# Shaping a Minibinder to the Loops of a Putative Blue Copper Protein

A methionine, with its flexible, sulfur-containing side chain, lies among the loops of a putative blue copper protein from bacteria. Those loops were the target of a helical minibinder of 94 residues. The structures and outcomes described here were computed, not measured, and remain plausible but untested predictions.

Target sequence: MSVRTGVTTLIAVAAVFTLTSCGGESQGSTEQAPVEISVKNLAYSPNSVTVHTGQTVTWIFEDQGMPHDVVFAELGIKSDLQGSGTYSQTFDKAGTFTYTCTPHPNMTGTIIVEE

Starting binder sequence: QPFSPAERERILARLRELMREGLEGEEAFNRAQRAIAQLINAAVARGDAELLRLMIEETERFVRETPLPPSQRISYEALIKFSRKLREKVLAAQ

The predicted pose of the binder on its target:
Amino acid sequence: MSVRTGVTTLIAVAAVFTLTSCGGESQGSTEQAPVEISVKNLAYSPNSVTVHTGQTVTWIFEDQGMPHDVVFAELGIKSDLQGSGTYSQTFDKAGTFTYTCTPHPNMTGTIIVEE
Amino acid sequence: QPFSPAERERILARLRELMREGLEGEEAFNRAQRAIAQLINAAVARGDAELLRLMIEETERFVRETPLPPSQRISYEALIKFSRKLREKVLAAQ
């Protein structure tokens, strides 16, 4: 029996390896590197980030003066509306927290907090 | 330097036009809101608290007199609140 069929199967396993690449670029590290989210073009970018408890996330308001905020309804947290500058929030409890922009209800994002 | 009376009139006319254009759909509304924010920022850059007051009045009248989807009403109410805060800052700096 030729080995040509077995080699094809191993290549398929390597393709699975590439499907996990989106999780390989971790935001945040054990060194507590800053996590920054750009607020522009009526969006949060990246719109989903993973951090660890004790890490701080910073939103940078750079949508050319368009006012935005950051609202975590589940946490009772609401930033001021800002047309420029930054807003920071530290996350002390593990969980998945969705946030929105008050004036722009289609703007959504997610912070995943791991222990 | 505040805008001249003629310049203010043109800005208010443009504001009214943008609010009307925003009624055409979600994309038009988003474009209008961005353009309106730019007009507010221009008034702030000139320190023109009177123009900010006039723009707030125009926006309040539009919201009062125009049937709006709930999401658009919420957005305009947030914009009015933001504009009032900016006007307070402009006045405090004078």

On helix 2 of the starting binder, Glu26 hydrogen-bonded to target Asn106, Asn30 lay against target Leu42, and Arg34 formed a salt bridge with target Asp63. Binder Arg34 and Ala37 both touched target Met66. On helix 4, Ser75 and Ala78 met target Pro103, Leu79 met target Pro67, and Phe82 rested on target Pro67, Leu81 and Gln82.

Each round altered the working design, the best sequence so far, and was judged against it. Substitutions always refer to the binder.

## Round 1

The short version for serine 75 to alanine: likely no change in binding. Removing the hydroxyl from this helix 4 position cost a hydrogen bond to the backbone of target Pro103 and left only a glancing contact. That bond apparently contributed little, perhaps because water could satisfy the same groups. The working design kept serine.

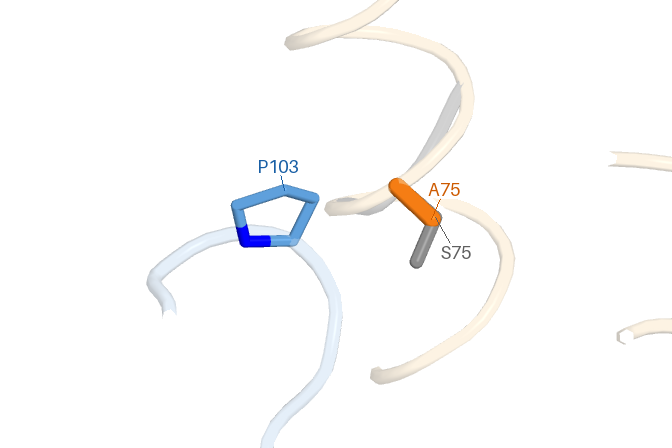
Serine 75 to alanine beside target Pro103, with the old side chain in gray, the new one in orange and the target in blue. In every panel, a dashed line is a polar contact in that particular model; a bond that most other predictions lack is treated as absent in the text.

## Round 2

With phenylalanine 82 changed to histidine, the binder was predicted to grip the target about the same. The smaller, more polar ring held target Pro67 but released Leu81 and Gln82, while binder Ala37 left target Met66. A ring against the proline may have sufficed, but histidine was not adopted.

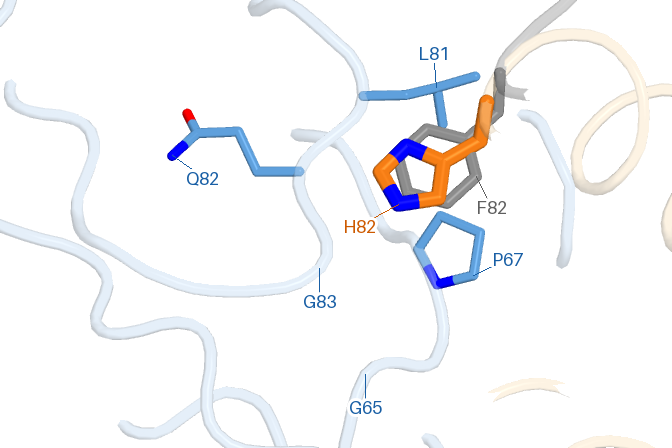
Phenylalanine 82 to histidine near target Pro67, Leu81 and Gln82.

## Round 3

The variant combining glutamate 26 to lysine, asparagine 41 to arginine and phenylalanine 82 to tryptophan bound worse, according to the prediction, and was dropped. Binder Asn41, on helix 2, had only brushed target Gln64 and Gly65. No reliable bound arrangement emerged, so the added positive charge and larger ring remained only possible causes.

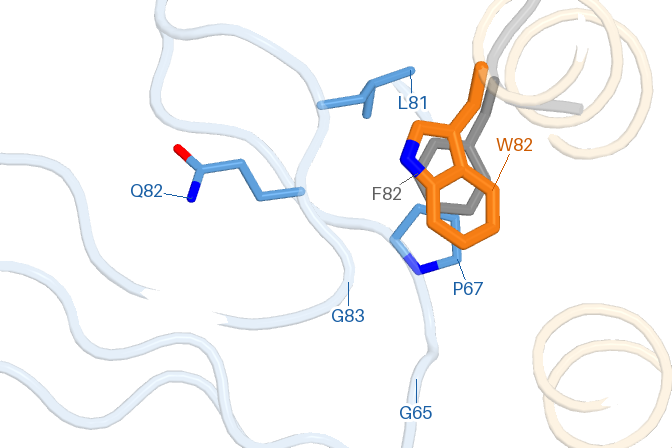
Phenylalanine 82 to tryptophan, shown with target Pro67, Leu81 and Gln82.

## Round 4

For glutamate 26 to serine, serine 75 to aspartate and phenylalanine 82 to isoleucine, the predicted result was far worse binding. Aspartate may have brought an unwelcome charge toward the backbone of target Pro103, and isoleucine offered no flat ring. The variant's placement was too uncertain to test either idea.

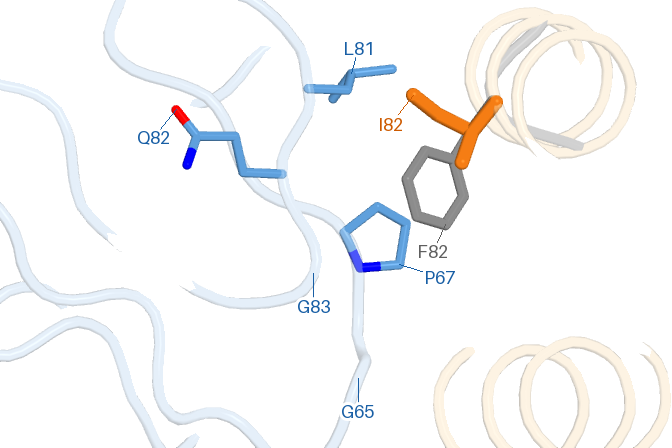
Phenylalanine 82 to isoleucine, overlaid on the earlier pose near target Pro67, Leu81 and Gln82.

## Round 5

With arginine 34 changed to tyrosine, the binder was predicted to grip the target far better. Arginine had paired with target Asp63 and leaned on Met66. Tyrosine replaced the salt bridge with hydrogen bonds to target Asp63 and the backbone of Leu42, while fitting against target Leu42, Asp63, Gln64 and Met66. Nearby on helix 2, Gln33 took over from Ala37 in touching target Met66.

A rigid ring tipped with a hydroxyl can cover nonpolar surface while satisfying a polar partner, which probably suited this mixed patch. This variant became the working design.

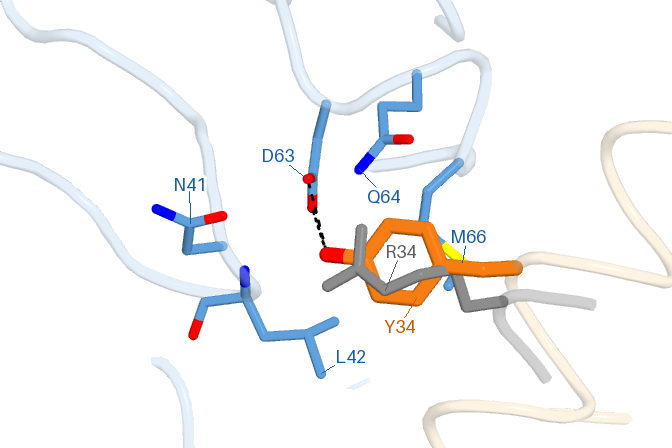
Arginine 34 to tyrosine among target Leu42, Asp63, Gln64 and Met66.

## Round 6

The variant with tyrosine 34 to glutamate, asparagine 41 to serine and isoleucine 74 to threonine was expected to bind far worse. Its contacts could not be assigned with confidence. Glutamate plausibly sacrificed ring packing and repelled target Asp63, while threonine offered less nonpolar surface where Ile74, on helix 4, had met target Pro103.

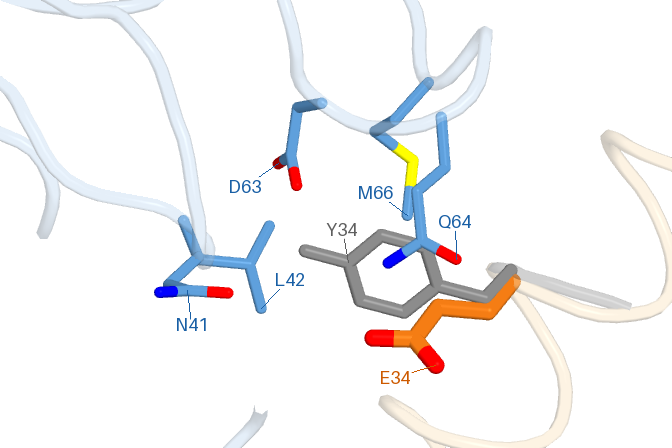
Tyrosine 34 to glutamate, overlaid on the earlier pose near target Leu42, Asp63 and Met66.

## Round 7

The short version for glutamine 33 to isoleucine, glutamine 38 to leucine and isoleucine 74 to tyrosine: far worse predicted binding. Leucine could not reproduce the hydrogen bond from binder Gln38 to the backbone of target Gln64, and the other new shapes may have fitted poorly at target Met66 and Pro103. Without a dependable structure, the cause stayed open.

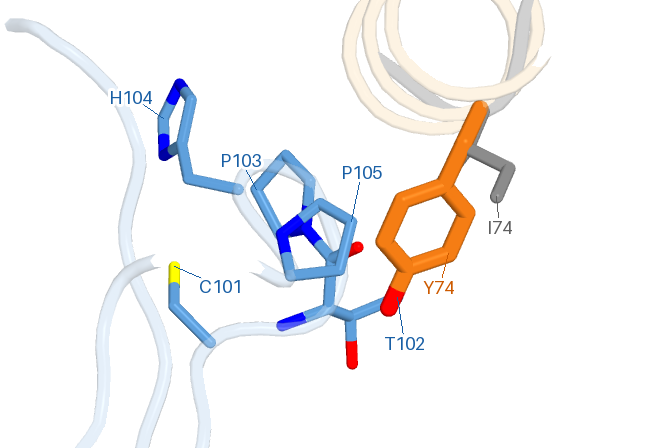
Isoleucine 74 to tyrosine, overlaid on the earlier pose near target Thr102, Pro103 and His104.

## Round 8

With glutamine 33 to glutamate, serine 75 to alanine and lysine 81 to glutamate, the modelled binder gripped the target better. Binder Glu33 stayed against target Met66 and added a hydrogen bond to His104, whose ring can donate to a carboxylate. On helix 4, Glu81 settled against target Leu81, where lysine had made no lasting contact.

Binder Ala75 again gave up the bond to target Pro103. Its neutrality in round 1 pointed toward the glutamates, although neither was tested alone. All three substitutions were carried forward.

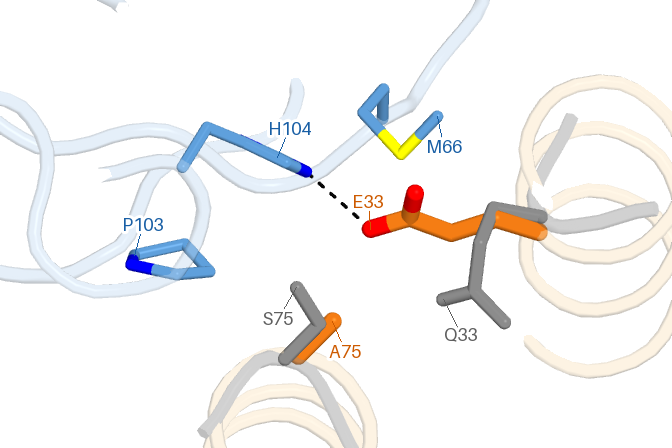
Glutamine 33 to glutamate and serine 75 to alanine, with target Met66, Pro103 and His104.

## Round 9

The variant carrying glutamine 38 to lysine, isoleucine 74 to valine and phenylalanine 82 to lysine bound far worse in the prediction. Binder Lys82 abandoned the ring's packing partners for a hydrogen bond to the backbone of target Gly65. Lys38 found no steady partner, and Val74 touched target Thr102 and Pro103.

The whole binder shifted: its Ala78 moved from target Pro103 to Pro67, its Leu79 left Pro67, and its Tyr34 left target Gln64. Losing the aromatic ring may have unseated helix 4.

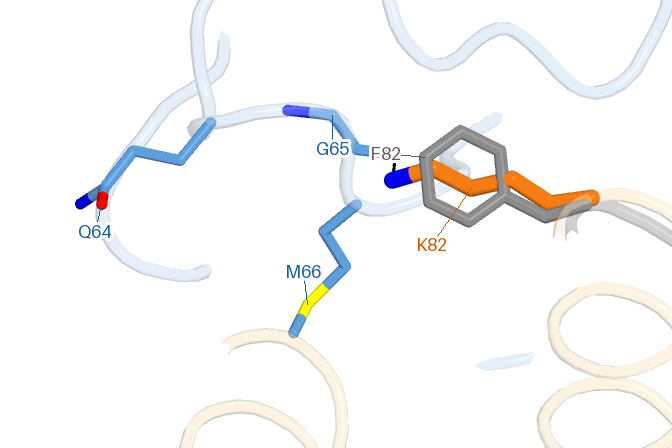
Phenylalanine 82 to lysine in the variant's pose, near target Gln64, Gly65 and Met66.

## Round 10

For tyrosine 34 to arginine, proline 67 to aspartate and phenylalanine 82 to tyrosine, the computed result was worse binding. Binder Arg34 recovered its salt bridge with target Asp63 but did not cover Leu42 or Gln64. That seemed the likeliest cause, since binder Tyr82 preserved phenylalanine's contacts and position 67, in a binder loop, had no steady contact before or after.

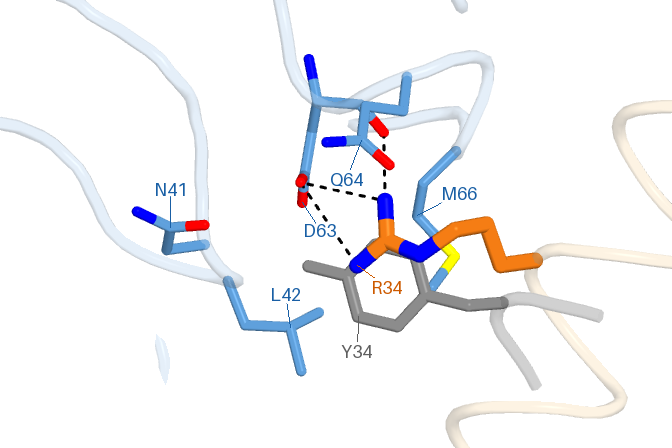
Tyrosine 34 to arginine beside target Leu42, Asp63, Gln64 and Met66.

## Round 11

With tyrosine 34 to arginine alone, the binder was predicted to grip far worse. Arginine engaged both the side chain and backbone of target Asp63 and still touched Met66, yet this apparently could not replace the ring's broader packing. The milder loss in round 10 suggested that its other substitutions had compensated in part.

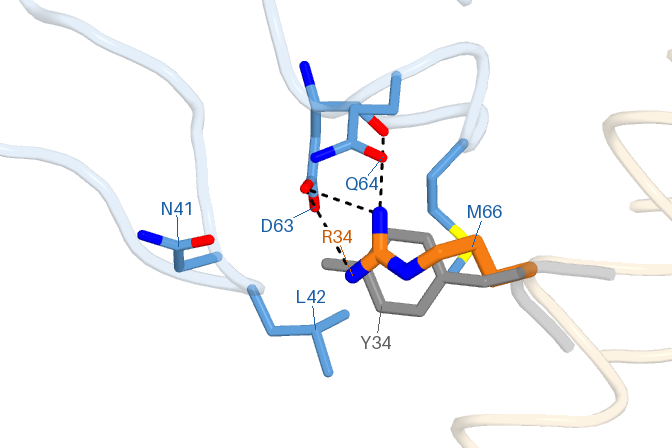
Tyrosine 34 to arginine, shown with target Leu42, Asp63 and Met66.

## Round 12

The variant with asparagine 30 to phenylalanine, glutamine 38 to glycine and leucine 86 to glutamine was expected to bind better. Binder Phe30 lay against target Leu42, as asparagine had, but offered a larger nonpolar face. Gly38 gave up a faint contact with target Gln64, and position 86, on helix 4, remained without a regular partner.

Better burial of the target leucine was a reasonable explanation, though no variant isolated it. All three substitutions entered the working design.

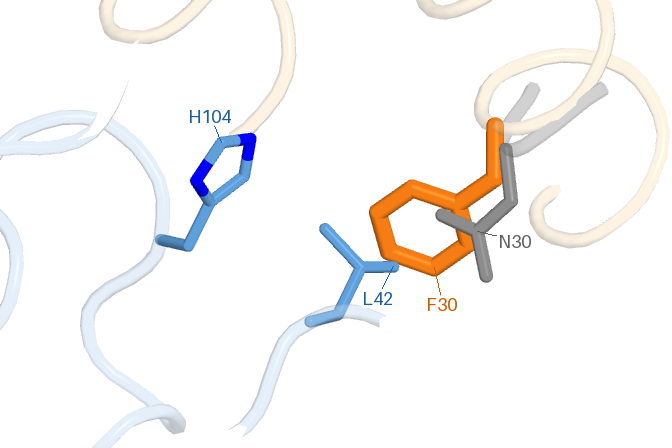
Asparagine 30 to phenylalanine near target Leu42 and His104.

## Round 13

The short version for tyrosine 34 to proline: far worse expected binding. Proline retained only target Met66, losing Leu42, Asp63 and Gln64, and renewed packing of binder Ala37 on that methionine did not compensate. Lacking a backbone amide hydrogen, proline may also have strained helix 2.

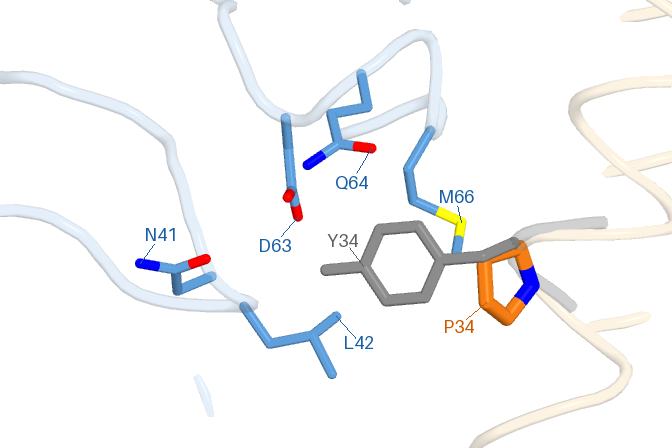
Tyrosine 34 to proline, shown with target Leu42, Asp63, Gln64 and Met66.

## Round 14

With tyrosine 34 to arginine, alanine 37 to threonine and glutamate 81 to valine, the modelled grip was far worse. Binder Thr37 pressed against target Gly65 and Met66, and Val81 kept target Leu81. However, binder Asn41 lost its hydrogen bond to the backbone of target Gly65, Ile74 left target Pro103, and Phe82 left target Leu81. Given round 11, arginine alone could have explained the decline.

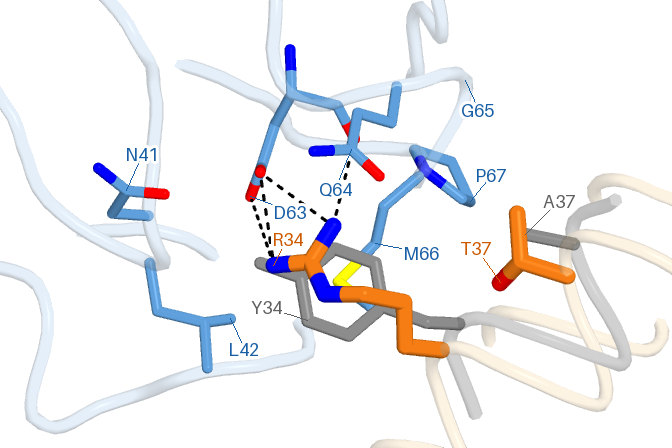
Tyrosine 34 to arginine and alanine 37 to threonine near target Asp63, Gly65 and Met66.

## Round 15

The variant combining tyrosine 34 to arginine, phenylalanine 82 to tyrosine and lysine 89 to arginine was predicted to bind worse. Binder Arg34 again missed target Leu42 and Gln64, Tyr82 lost target Gln82, and Ile74 lost target Pro103.

New salt bridges joined binder Arg89 to target Asp80 and binder Glu81 to target Lys78. These may have softened the loss, as may Tyr82, which was also present in round 10.

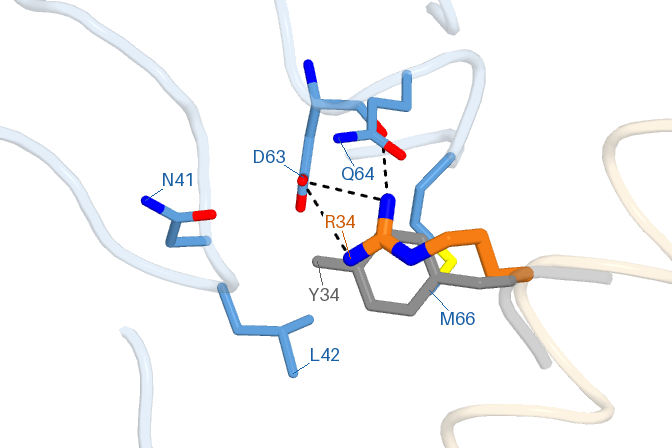
Tyrosine 34 to arginine among target Leu42, Asp63, Gln64 and Met66.

## Round 16

For phenylalanine 30 to tyrosine, glutamate 33 to aspartate and tyrosine 34 to arginine, the prediction was far worse binding. The shorter binder Asp33 still hydrogen-bonded to target His104 but no longer packed against it, and Tyr30 merely grazed target Asn106. Neither position 30 nor 34 now covered target Leu42, a loss that probably outweighed the salt bridge gained between binder Glu81 and target Lys78.

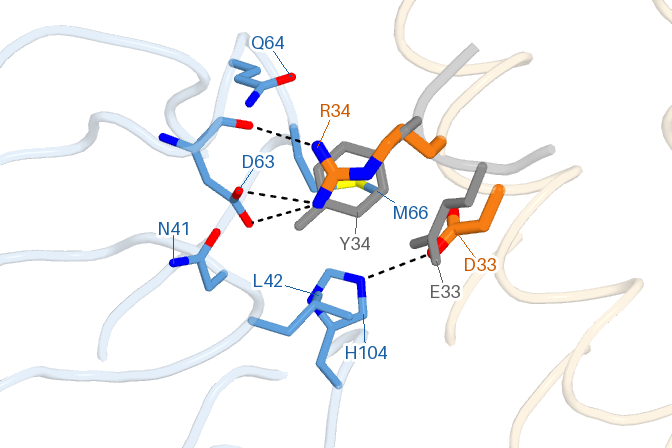
Tyrosine 34 to arginine and glutamate 33 to aspartate, with target Asp63, Met66 and His104.

## Round 17

With glutamate 33 to tyrosine, alanine 78 to methionine and phenylalanine 82 to alanine, the binder was expected to grip far worse. No trustworthy complex was obtained. The larger side chains may have crowded target His104 and Pro103, while alanine was probably too small to fill the space beside target Pro67.

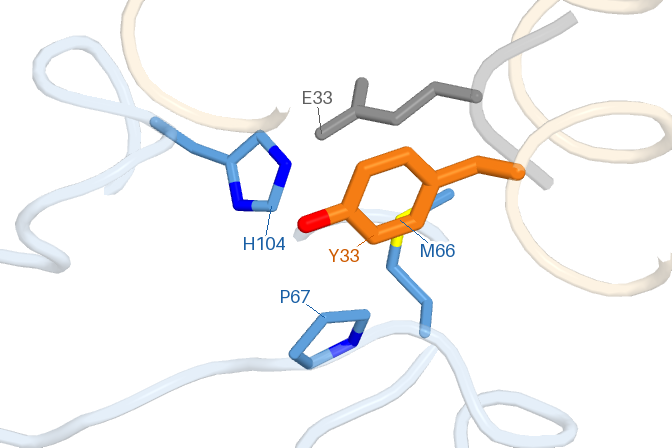
Glutamate 33 to tyrosine, shown with target Met66, Pro67 and His104.

## Round 18

The tyrosine 34 to valine variant bound far worse in the prediction. Valine reached only target Met66 and had no hydroxyl for Asp63. Elsewhere, binder Ile74 left target Pro103, and binder Glu81 paired with target Lys78. Nonpolar character alone seemed insufficient at position 34.

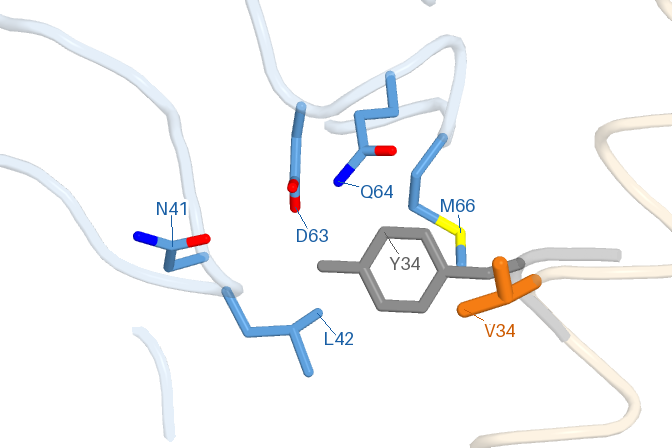
Tyrosine 34 to valine, shown with target Leu42, Asp63, Gln64 and Met66.

## Round 19

The short version for glutamate 33 to tyrosine, tyrosine 34 to valine and alanine 78 to glutamate: far worse predicted binding. The binder could not be placed reliably, so contacts gave no explanation. Valine had already fared poorly alone, and glutamate introduced charge where binder Ala78 had fitted against nonpolar target Leu81 and Pro103.

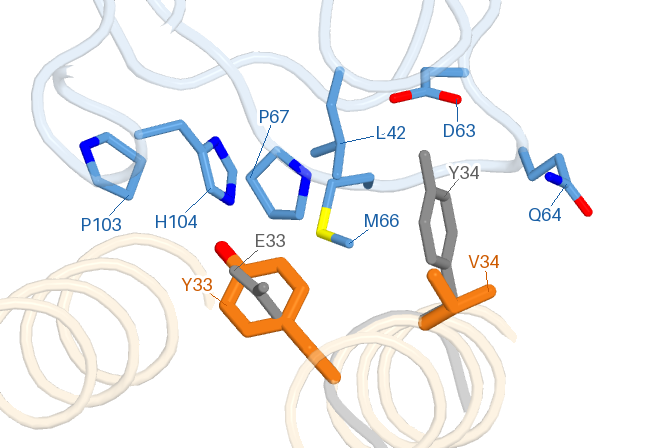
Tyrosine 34 to valine and glutamate 33 to tyrosine, overlaid on the earlier pose near target Asp63, Met66 and His104.

## What the target wants from a binder

The working design from round 12 was the best overall, with a confidently modelled interface and far better predicted binding than the start. It carried Phe30, Glu33, Tyr34, Gly38, Ala75, Glu81 and Gln86.

Final binder sequence: QPFSPAERERILARLRELMREGLEGEEAFFRAEYAIAGLINAAVARGDAELLRLMIEETERFVRETPLPPSQRIAYEALIEFSRKQREKVLAAQ

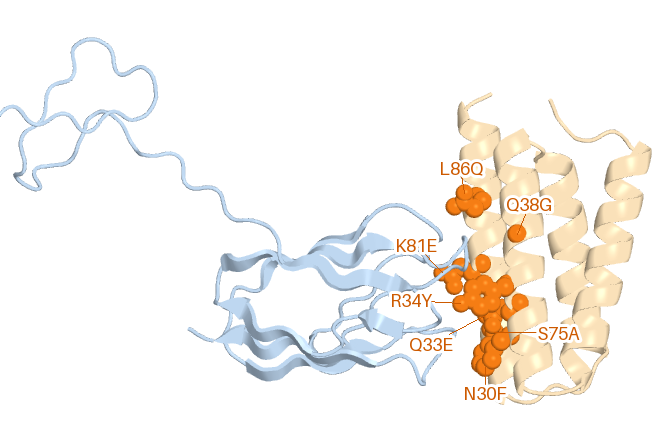
The final complex, with the target in pale blue, the binder in pale orange and side chains that differ from the start as orange spheres.

The predictions most clearly favored tyrosine at binder position 34, with its ring across target Leu42, Gln64 and Met66 and a hydrogen bond to Asp63. With support only from combined substitutions, they also favored a nonpolar ring at 30 for target Leu42 and glutamate at 33 for target Met66 and His104. Binder Asn41 supplied a polar link to the backbone of target Gly65.

On helix 4, the favored surface was largely nonpolar: Ile74 and a small Ala78 against target Pro103, Leu79 against target Pro67, and a ring at 82, where histidine roughly matched phenylalanine. Binder Glu81 added packing on target Leu81, while the hydroxyl at 75 appeared dispensable.

The predictions argued against arginine, valine or proline at binder position 34, even when arginine offered a salt bridge. More tentatively, because those substitutions came in groups, they disfavored bulky replacements at 33, 74 and 78, charge at 78, and removal of the ring at 82.